User: The target is a DUF2442 domain-containing protein from Thiodictyon.

Target sequence: MTGSVKGKAVHFDDRFLHVELEDGRIISTPMLWYTDLQSATMRELKNCVFICHGTGIEWPDLDYHLSIESMLAFHSERQAA

Starting antibody Fv, with heavy (HC) and light (LC) chains each numbered sequentially: VH: QVQLQQSGPELVRPGASVKMSCKASGYDFNVRRMHWVKQRPGQALEWIGMIKARTGTATLNQKFRGKATLNVDKSSNTAYMQLSSLTSEDSAVYYCARFRSSGDYWGQGTTLTVSS VL: DIQMTQSPASLSASVGETVTITCRASENSFSFYTWYQQKQGKSPQLLVYNGYNPAEGVPSRFSGSGSGTQFSLKINSLQPEDFGGYFCQHKSEDYRTFGGGTKLEVK

Predicted starting complex, target first:
């Protein structure tokens, strides 16, 4: 199996969620895909931590988590939002 | 401190509907999720679904689509679940729960008995 | 749909023994595992979250391990209070799936 996708930093701008990976790549996905994040304050968004040896991101203030590998997957339902 | 207080036991006849409640306190209910879980006596836990309190949007286990309906009342910090077309298979303890990473909060359970 | 297989369904053991309970998912679905203990007549109690992390107040004899589609809960040196029900939970963004459970009984 290929190596797991491990993050080292999370950033936000006005349109995208950016996850910097340990291997130097950056994954960027539209913020519009994540309705739970859209409703959050900036303080809540910035309070996130890596989980599961860097393969996931958790937002404790939101009871929400995201697999970094899932950011690479195509989801037609996210595009309909 | 966080508390989830569920409504009392229900005894109902087959074919009826029932609505049970879960009142939350000690946290910001309006930006959180509420989960519902079924457990028949001596059986495994079954996830029924989750509702996002902020939007009222629910995600249900496919097994419970058409059986369970989830709602919230943000002004009273209360989540509701309605079960319809009751049969003996619906006799169980029903929990509401707030799932967190490092700790959960569970209600005390509501016992539903469907008896002819 | 994710199917969860938890094994064994029941387990008899003596105080002082070490036991292992396993959950296996039908596919890798970008998700995480959590373990619960449930005493008869009580709400479930969190033991291990996100595969590896002990919950507040959980004794060190409980440990989680695993990756991919298979996760395990190990209980070292069983104590009398450890007998009861155990189950895993698979977590995706919105969805949860519970394992079928394990009844841990005193031999």
């Amino acid at each position: 199996m290929t190596g797991s996708v491990k993050g080292k930093a999370v950033h936000f701008d006005d349109r995208f969620l950016h996850v910097e990976l340990e291997d130097g790549r950056i994954i960027s996905t539209p913020m519009l895909w994540y309705t739970d994040l859209q409703s959050a304050t900036m303080r809540e968004l910035k309070n996130c931590v890596f989980i599961c040896h860097g393969t996931g991101i958790e937002w404790p203030d939101l009871d929400y988590h995201l697999s970094i590998e899932s950011m690479l997957a195509f989801h037609s339902e996210r595009q309909a939002a | 401190q966080v508390q989830l207080q569920q409504s009392g036991p229900e005894l109902v006849r087959p074919g009826a509907s029932v609505k049970m409640s879960c009142k939350a306190s000690g946290y910001d209910f309006n930006v959180r999720r509420m989960h519902w879980v079924k457990q028949r006596p001596g059986q495994a836990l079954e996830w029924i679904g989750m509702i996002k309190a902020r939007t009222g949007t629910a995600t249900l286990n496919q097994k419970f689509r058409g059986k369970a309906t989830l709602n919230v009342d943000k002004s009273s910090n209360t989540a509701y679940m309605q079960l319809s077309s009751l049969t003996s298979e619906d006799s169980a303890v029903y929990y509401c729960a707030r799932f967190r990473s490092s700790g959960d909060y569970w209600g005390q359970g509501t016992t539903l008995t469907v008896s002819s | 749909d994710i199917q969860m297989t938890q094994s064994p369904a029941s387990l008899s053991a003596s105080v002082g023994e070490t036991v292992t309970i396993t959950c296996r998912a039908s596919e890798n679905s970008f998700s995480f595992y959590t373990w619960y203990q449930q005493k008869q007549g009580k709400s479930p109690q969190l033991l291990v979250y996100n595969g590896y992390n002990p919950a507040e107040g959980v004794p060190s004899r409980f440990s989680g391990s695993g990756s991919g589609t298979q996760f395990s809960l190990k209980i070292n040196s069983l104590q009398p209070e450890d007998f009861g029900g155990y189950f895993c939970q698979h977590k995706s963004e919105d969805y949860r799936t519970f394992g079928g459970g394990t009844k841990l009984e005193v031999k």

All structures and effects here are predictions, and none rests on a binding measurement.

The first step changes LC phenylalanine 32, which lies against target Ile51, Cys52, Gly56 and His65, to leucine. Is the variant predicted to bind more or less avidly?

Reply: About equally avidly, so the starting design remains the incumbent. Leucine keeps Ile51 and His65, while LC Phe30 moves onto target Ile51, Cys52 and Gly56, perhaps compensating for the smaller side chain.

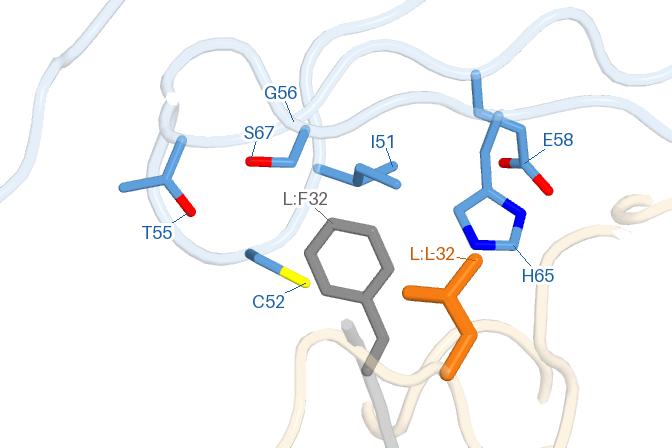
LC phenylalanine 32 to leucine near target Ile51, Cys52 and His65, with the old side chain gray, the new orange and target residues blue. The close-ups each come from a single predicted structure, whose polar contacts are dashed; the text follows the consensus of the predictions, so the two can differ.

User: HC valine 31 grazes target Leu62, and HC glycine 103 has no steady contact. Do valine 31 to serine and glycine 103 to lysine enhance predicted binding?

Reply: Yes, and both enter the incumbent. Ser31 only brushes target Glu44, and Lys103 makes no lasting contact. Extra positive charge may suit this acidic surface, but the contacts explain little and neither substitution is tested alone.

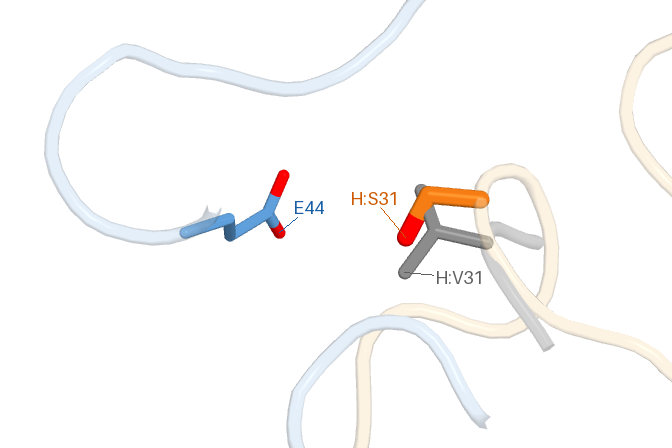
HC valine 31 to serine, beside target Glu44.

User: LC tyrosine 52 rests on target His53. Would I regret ordering tyrosine 52 to aspartate?

Reply: No, modelled binding improves, and it is kept. Aspartate hardly reaches His53 here, and LC Phe32 loses target Ile51, so the contacts don't account for the gain.

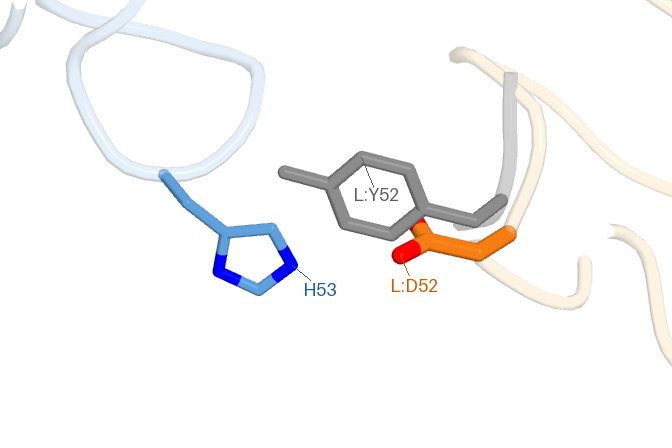
LC tyrosine 52 to aspartate near target His53, with the old binder laid onto the new pose.

User: HC arginine 54 forms a salt bridge with target Glu44. With arginine 54 to tyrosine, is the computed binding more or less avid than the incumbent's?

Reply: Less avid, so it is dropped. Tyrosine hydrogen-bonds to target Asp36 and the pose shifts. HC Arg32 takes over Glu44 but gives up its bridges to target Asp61 and Asp63, which may be a poor exchange.

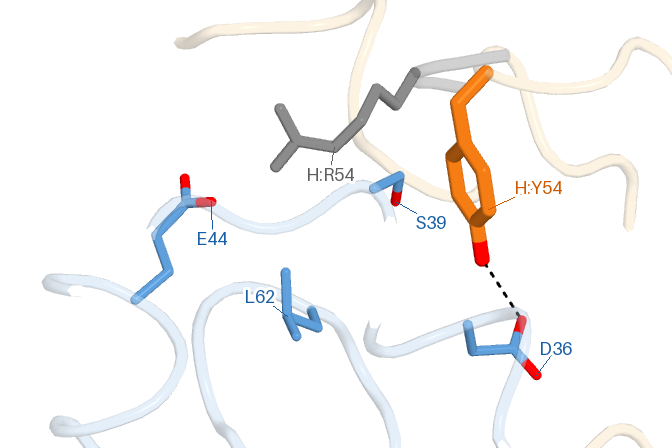
HC arginine 54 to tyrosine, with target Asp36, Ser39 and Glu44.

User: Next, HC arginine 54 to glycine comes with HC arginine 100 to tyrosine. Arg54 bridges to target Glu44, while Arg100 skims target Glu58, Pro60 and Asp63. Is predicted binding enhanced?

Reply: No, diminished, and the incumbent stays. Gly54 has no stable contact, and Tyr100 lies on Pro60 and Asp61, hydrogen-bonding to the latter. The pose moves, separating HC Arg32 from Asp63 and HC Lys52 from target Thr35. Removing two positive charges beside an acidic patch may be too costly.

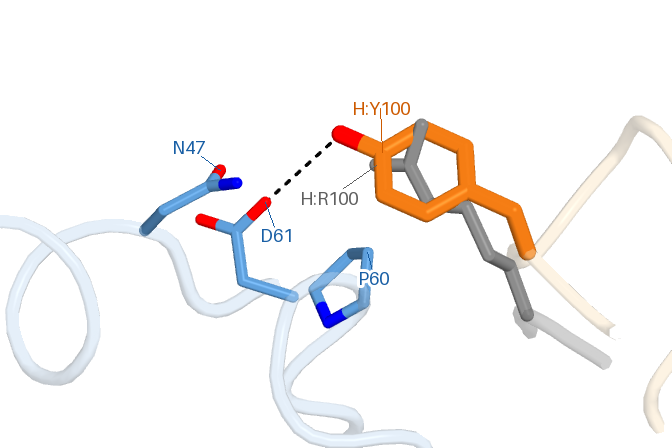
HC arginine 100 to tyrosine near target Pro60 and Asp61, with the old binder laid onto the new pose.

User: HC serine 101 touches target Ile51 and hydrogen-bonds to Glu58, next to the loosely engaged HC Arg100. Would I regret serine 101 to aspartate with arginine 100 to methionine?

Reply: Probably; predicted binding is far worse, and the pair is discarded. No reliable pose emerges, so there are no new contacts to read. Placing a carboxylate near Glu58 while removing a neighboring positive charge could plausibly cause repulsion.

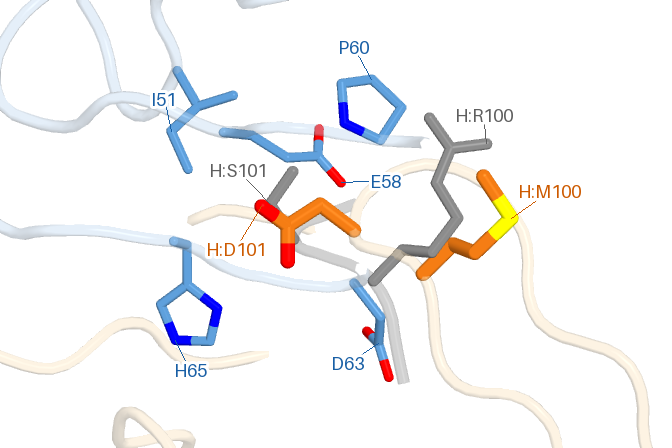
HC serine 101 to aspartate and arginine 100 to methionine, with target Glu58, Pro60 and Asp63.

User: HC lysine 52 hydrogen-bonds to target Thr35 and bridges to Asp36. Does lysine 52 to arginine, with the Glu44-binding HC arginine 54 to glycine, bind more or less avidly?

Reply: About equally in the model, so the incumbent stands. Arg52 keeps the Asp36 bridge and rests against Thr35. Gly54 makes no steady contact, but HC Arg32 trades target Asp63 for Glu44, and HC Arg33 and His35 hydrogen-bond to Asp63. Arg54 thus seems dispensable in this combination, perhaps because neighbors fill in.

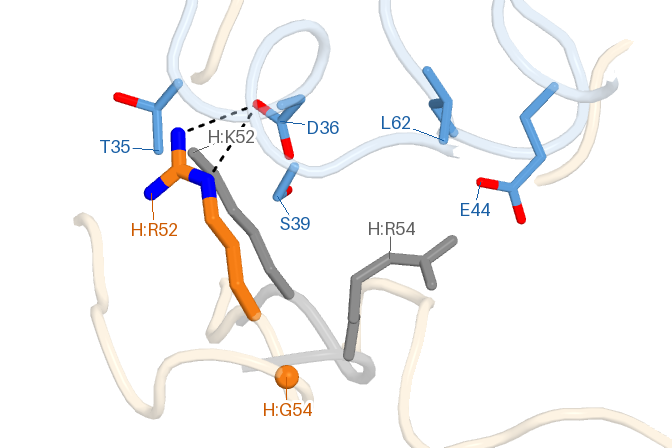
HC lysine 52 to arginine and arginine 54 to glycine, with target Thr35, Asp36 and Glu44.

User: HC arginine 33 bridges to target Asp36 and touches Asp63, while HC Arg54 pairs with Glu44. Do arginine 33 to histidine and arginine 54 to tyrosine enhance computed binding?

Reply: No, it is greatly diminished, and neither is kept. His33 still touches Asp63 but offers Asp36 only a hydrogen bond, and Tyr54 just grazes target Ser39. The drop exceeds that of Tyr54 alone, suggesting that mostly neutral histidine cannot replace the charge at 33.

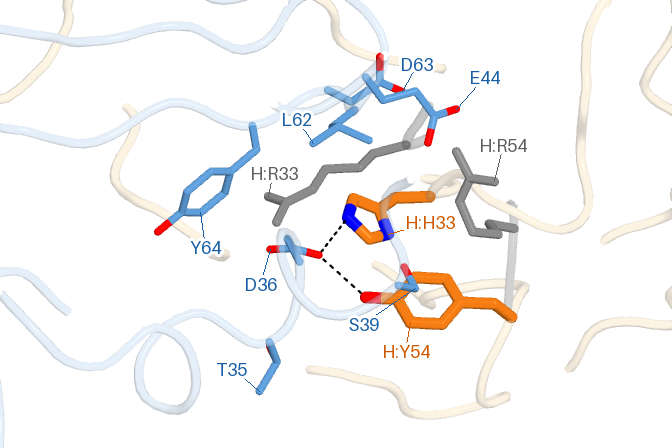
HC arginine 33 to histidine and arginine 54 to tyrosine, with target Asp36, Glu44 and Asp63.

User: LC lysine 91 lies against target His65. Is lysine 91 to arginine something I'd regret ordering?

Reply: No, it improves predicted binding and joins the incumbent. Residue 91 now makes a backbone hydrogen bond to His65, although HC Arg32 loses its bridge to target Asp63. Arginine may seat the loop better against this target strand while preserving the charge.

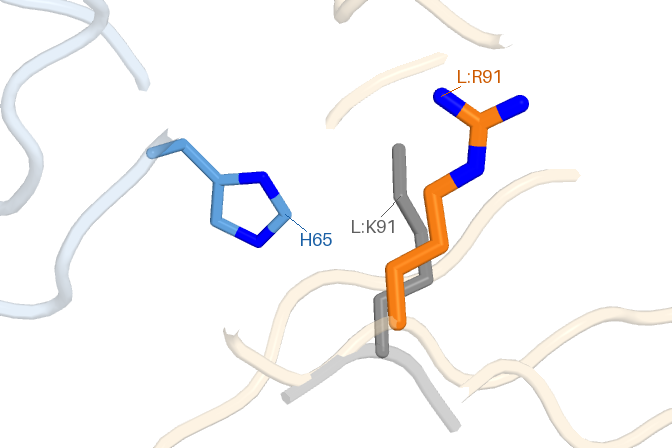
LC lysine 91 to arginine, beside target His65.

User: HC serine 101 hydrogen-bonds to target Glu58 through both backbone and side chain. Is serine 101 to proline expected to bind more or less avidly?

Reply: Less avidly, so serine stays. Proline merely leans on Glu58. It has neither a hydroxyl nor a backbone NH to donate to the carboxylate, which likely explains the loss.

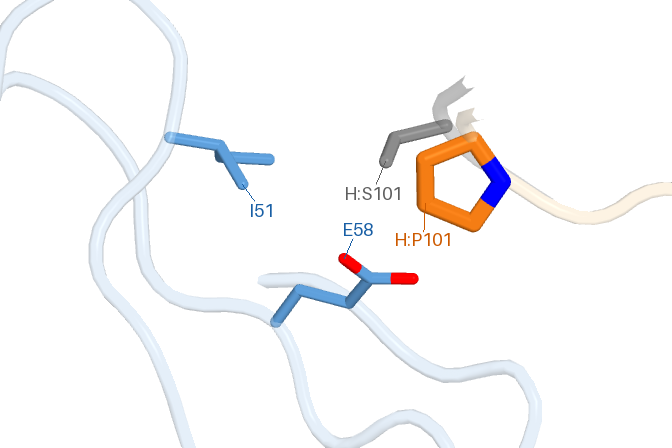
HC serine 101 to proline, with target Ile51 and Glu58.

User: HC Arg100 still only skims target Glu58, Pro60 and Asp63, and LC Ser31 has no steady contact. Do HC arginine 100 to serine and LC serine 31 to alanine enhance modelled binding?

Reply: Yes, and both are carried forward. Ser100 hydrogen-bonds to Asp63, while Ala31 stays off the target. A short donor may fit here better than a long, loosely held side chain, though the credit cannot be divided between the two.

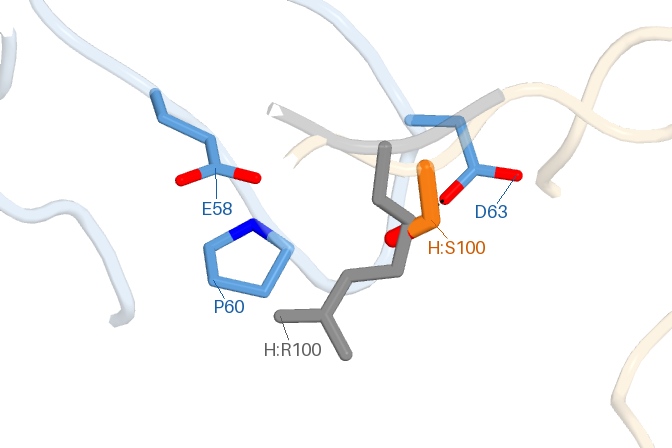
HC arginine 100 to serine, with target Glu58, Pro60 and Asp63.

User: LC arginine 91 has that backbone hydrogen bond to target His65. Would I regret arginine 91 to valine?

Reply: Probably; predicted binding falls sharply, and arginine stays. Valine touches His65 without the bond, and HC Ser31 and Lys52 lose hydrogen bonds to target Asp61 and Thr35. Lysine also lacked the His65 bond, so length or positive charge probably matters too.

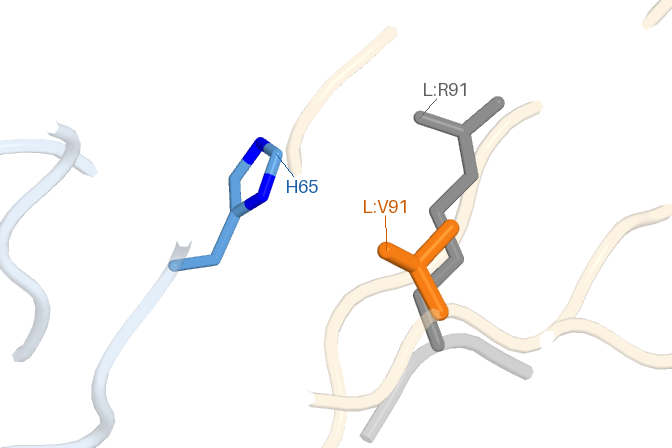
LC arginine 91 to valine, beside target His65.

User: LC phenylalanine 30 now covers target Glu69, Ser70, Ala73 and His75. Does phenylalanine 30 to leucine bind more or less avidly in the model?

Reply: Less avidly, and it is set aside. Leucine contacts only target Ser67, and HC Arg32 loses its bonds to target Pro60 and Asp61. The broad ring seems to span a patch that leucine cannot.

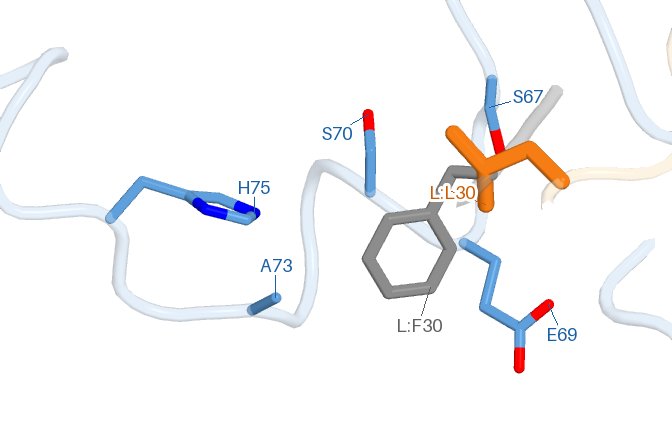
LC phenylalanine 30 to leucine, with target Ser67, Glu69, Ser70, Ala73 and His75.

User: On that same patch, does LC phenylalanine 30 to threonine enhance predicted binding?

Reply: No, it diminishes it, so phenylalanine remains. Threonine scarcely reaches target Ser67 and Glu69, while LC Arg91 loses its bond to target His65 and LC Glu93 leaves target Leu66. With both greasy and polar replacements falling short, the ring's size and shape probably count.

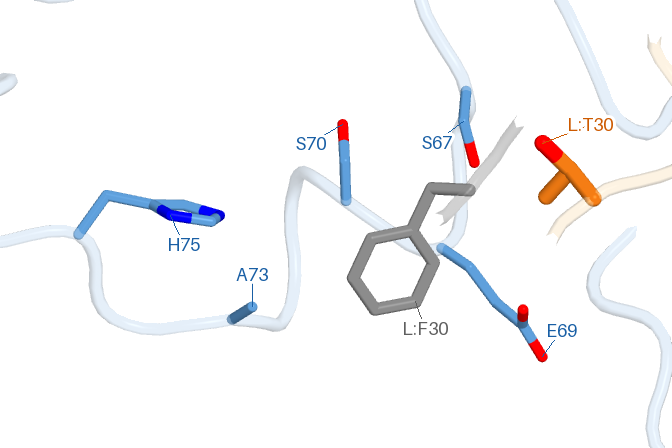
LC phenylalanine 30 to threonine, with target Ser67, Glu69, Ser70, Ala73 and His75.

User: LC glutamate 93 hydrogen-bonds to target Tyr64, lies against it and Leu66, and bridges to Arg78. Would I regret glutamate 93 to glutamine?

Reply: Probably; computed binding is much worse, and glutamate stays. Glutamine retains only the packing against Tyr64. Since the two side chains are nearly the same shape, the negative charge facing Arg78 is very likely what matters.

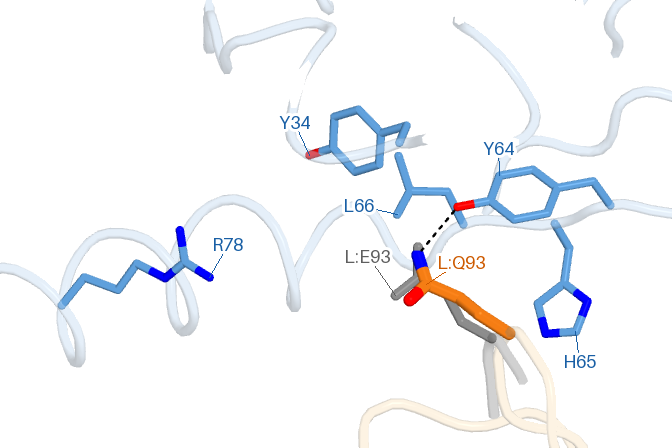
LC glutamate 93 to glutamine, with target Tyr64, Leu66 and Arg78.

User: LC serine 92 makes a backbone hydrogen bond to target His65, and LC aspartate 94 sits near the like-charged target Asp36. Do serine 92 to glycine and aspartate 94 to tyrosine bind more or less avidly?

Reply: Less avidly by prediction, so neither is adopted. Glycine keeps the bond, and tyrosine only brushes target Thr35 and Asp36. HC Lys52 and Arg54 lose packing on target Asp36 and Ser39. A looser loop or a bulky ring may outweigh any relief from repulsion.

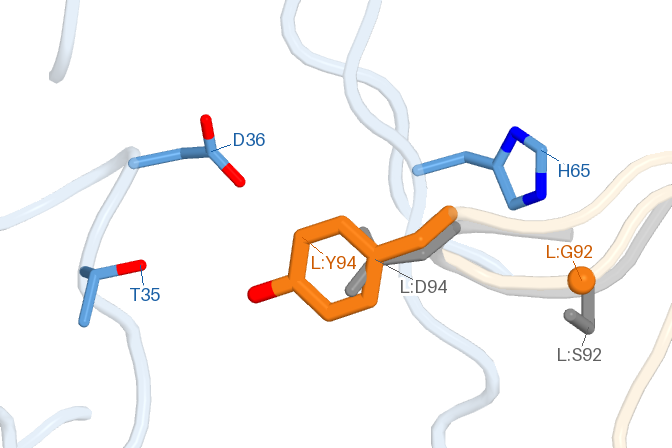
LC serine 92 to glycine and aspartate 94 to tyrosine, with target Thr35, Asp36 and His65.

User: HC Arg33 bridges to target Asp36, and LC Phe30 covers target Glu69, Ser70, Ala73 and His75. Do HC arginine 33 to lysine and LC phenylalanine 30 to leucine enhance modelled binding?

Reply: No, it is diminished, and the incumbent holds. Lysine preserves the bridge, but leucine touches only Ser70, and HC Arg32 loses its bridge to target Asp61. Leu30 alone also lowers predicted binding, so lysine need not be responsible.

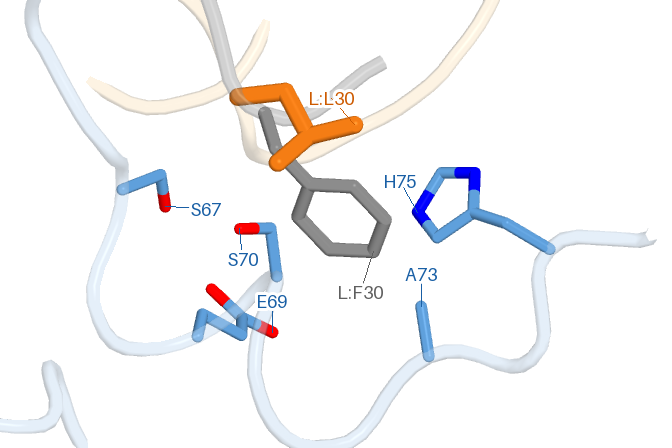
LC phenylalanine 30 to leucine, with target Glu69, Ser70, Ala73 and His75.

User: Which design is best overall?

Reply: The incumbent, which has a confidently modelled interface and is predicted to bind far better than the start. It carries HC Ser31, Ser100 and Lys103, and LC Ala31, Asp52 and Arg91.

Final sequence: VH: QVQLQQSGPELVRPGASVKMSCKASGYDFNSRRMHWVKQRPGQALEWIGMIKARTGTATLNQKFRGKATLNVDKSSNTAYMQLSSLTSEDSAVYYCARFSSSKDYWGQGTTLTVSS VL: DIQMTQSPASLSASVGETVTITCRASENSFAFYTWYQQKQGKSPQLLVYNGDNPAEGVPSRFSGSGSGTQFSLKINSLQPEDFGGYFCQHRSEDYRTFGGGTKLEVK

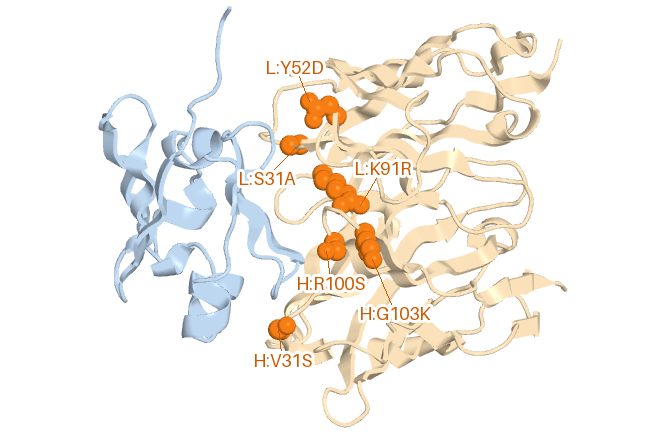
The whole final complex, target pale blue and binder pale orange, with side chains that differ from the start as orange spheres.

User: What does this target want from a binder?

Reply: The predictions favor positive HC side chains facing its acidic residues: Arg33 and Lys52 at target Asp36, Arg32 at Asp61 and Asp63, Arg98 at Asp63, and the more negotiable Arg54 at Glu44. They also favor small hydrogen-bond donors at HC 100 and 101, facing target Asp63 and Glu58.

On the LC, they favor glutamate at 93 for target Arg78 and Tyr64, arginine at 91, and backbone bonds from 91 and 92 to target His65. Position 30 prefers phenylalanine, whereas 32 tolerates leucine. Aspartate is favored over tyrosine at 52, and hydrogen-bonds to target His53 in the final model.

They argue against neutralizing LC Glu93, putting valine at LC 91, shrinking LC Phe30, and placing tyrosine at HC 54 or proline at HC 101. From paired substitutions only, histidine at HC 33 and aspartate at HC 101 also look best avoided.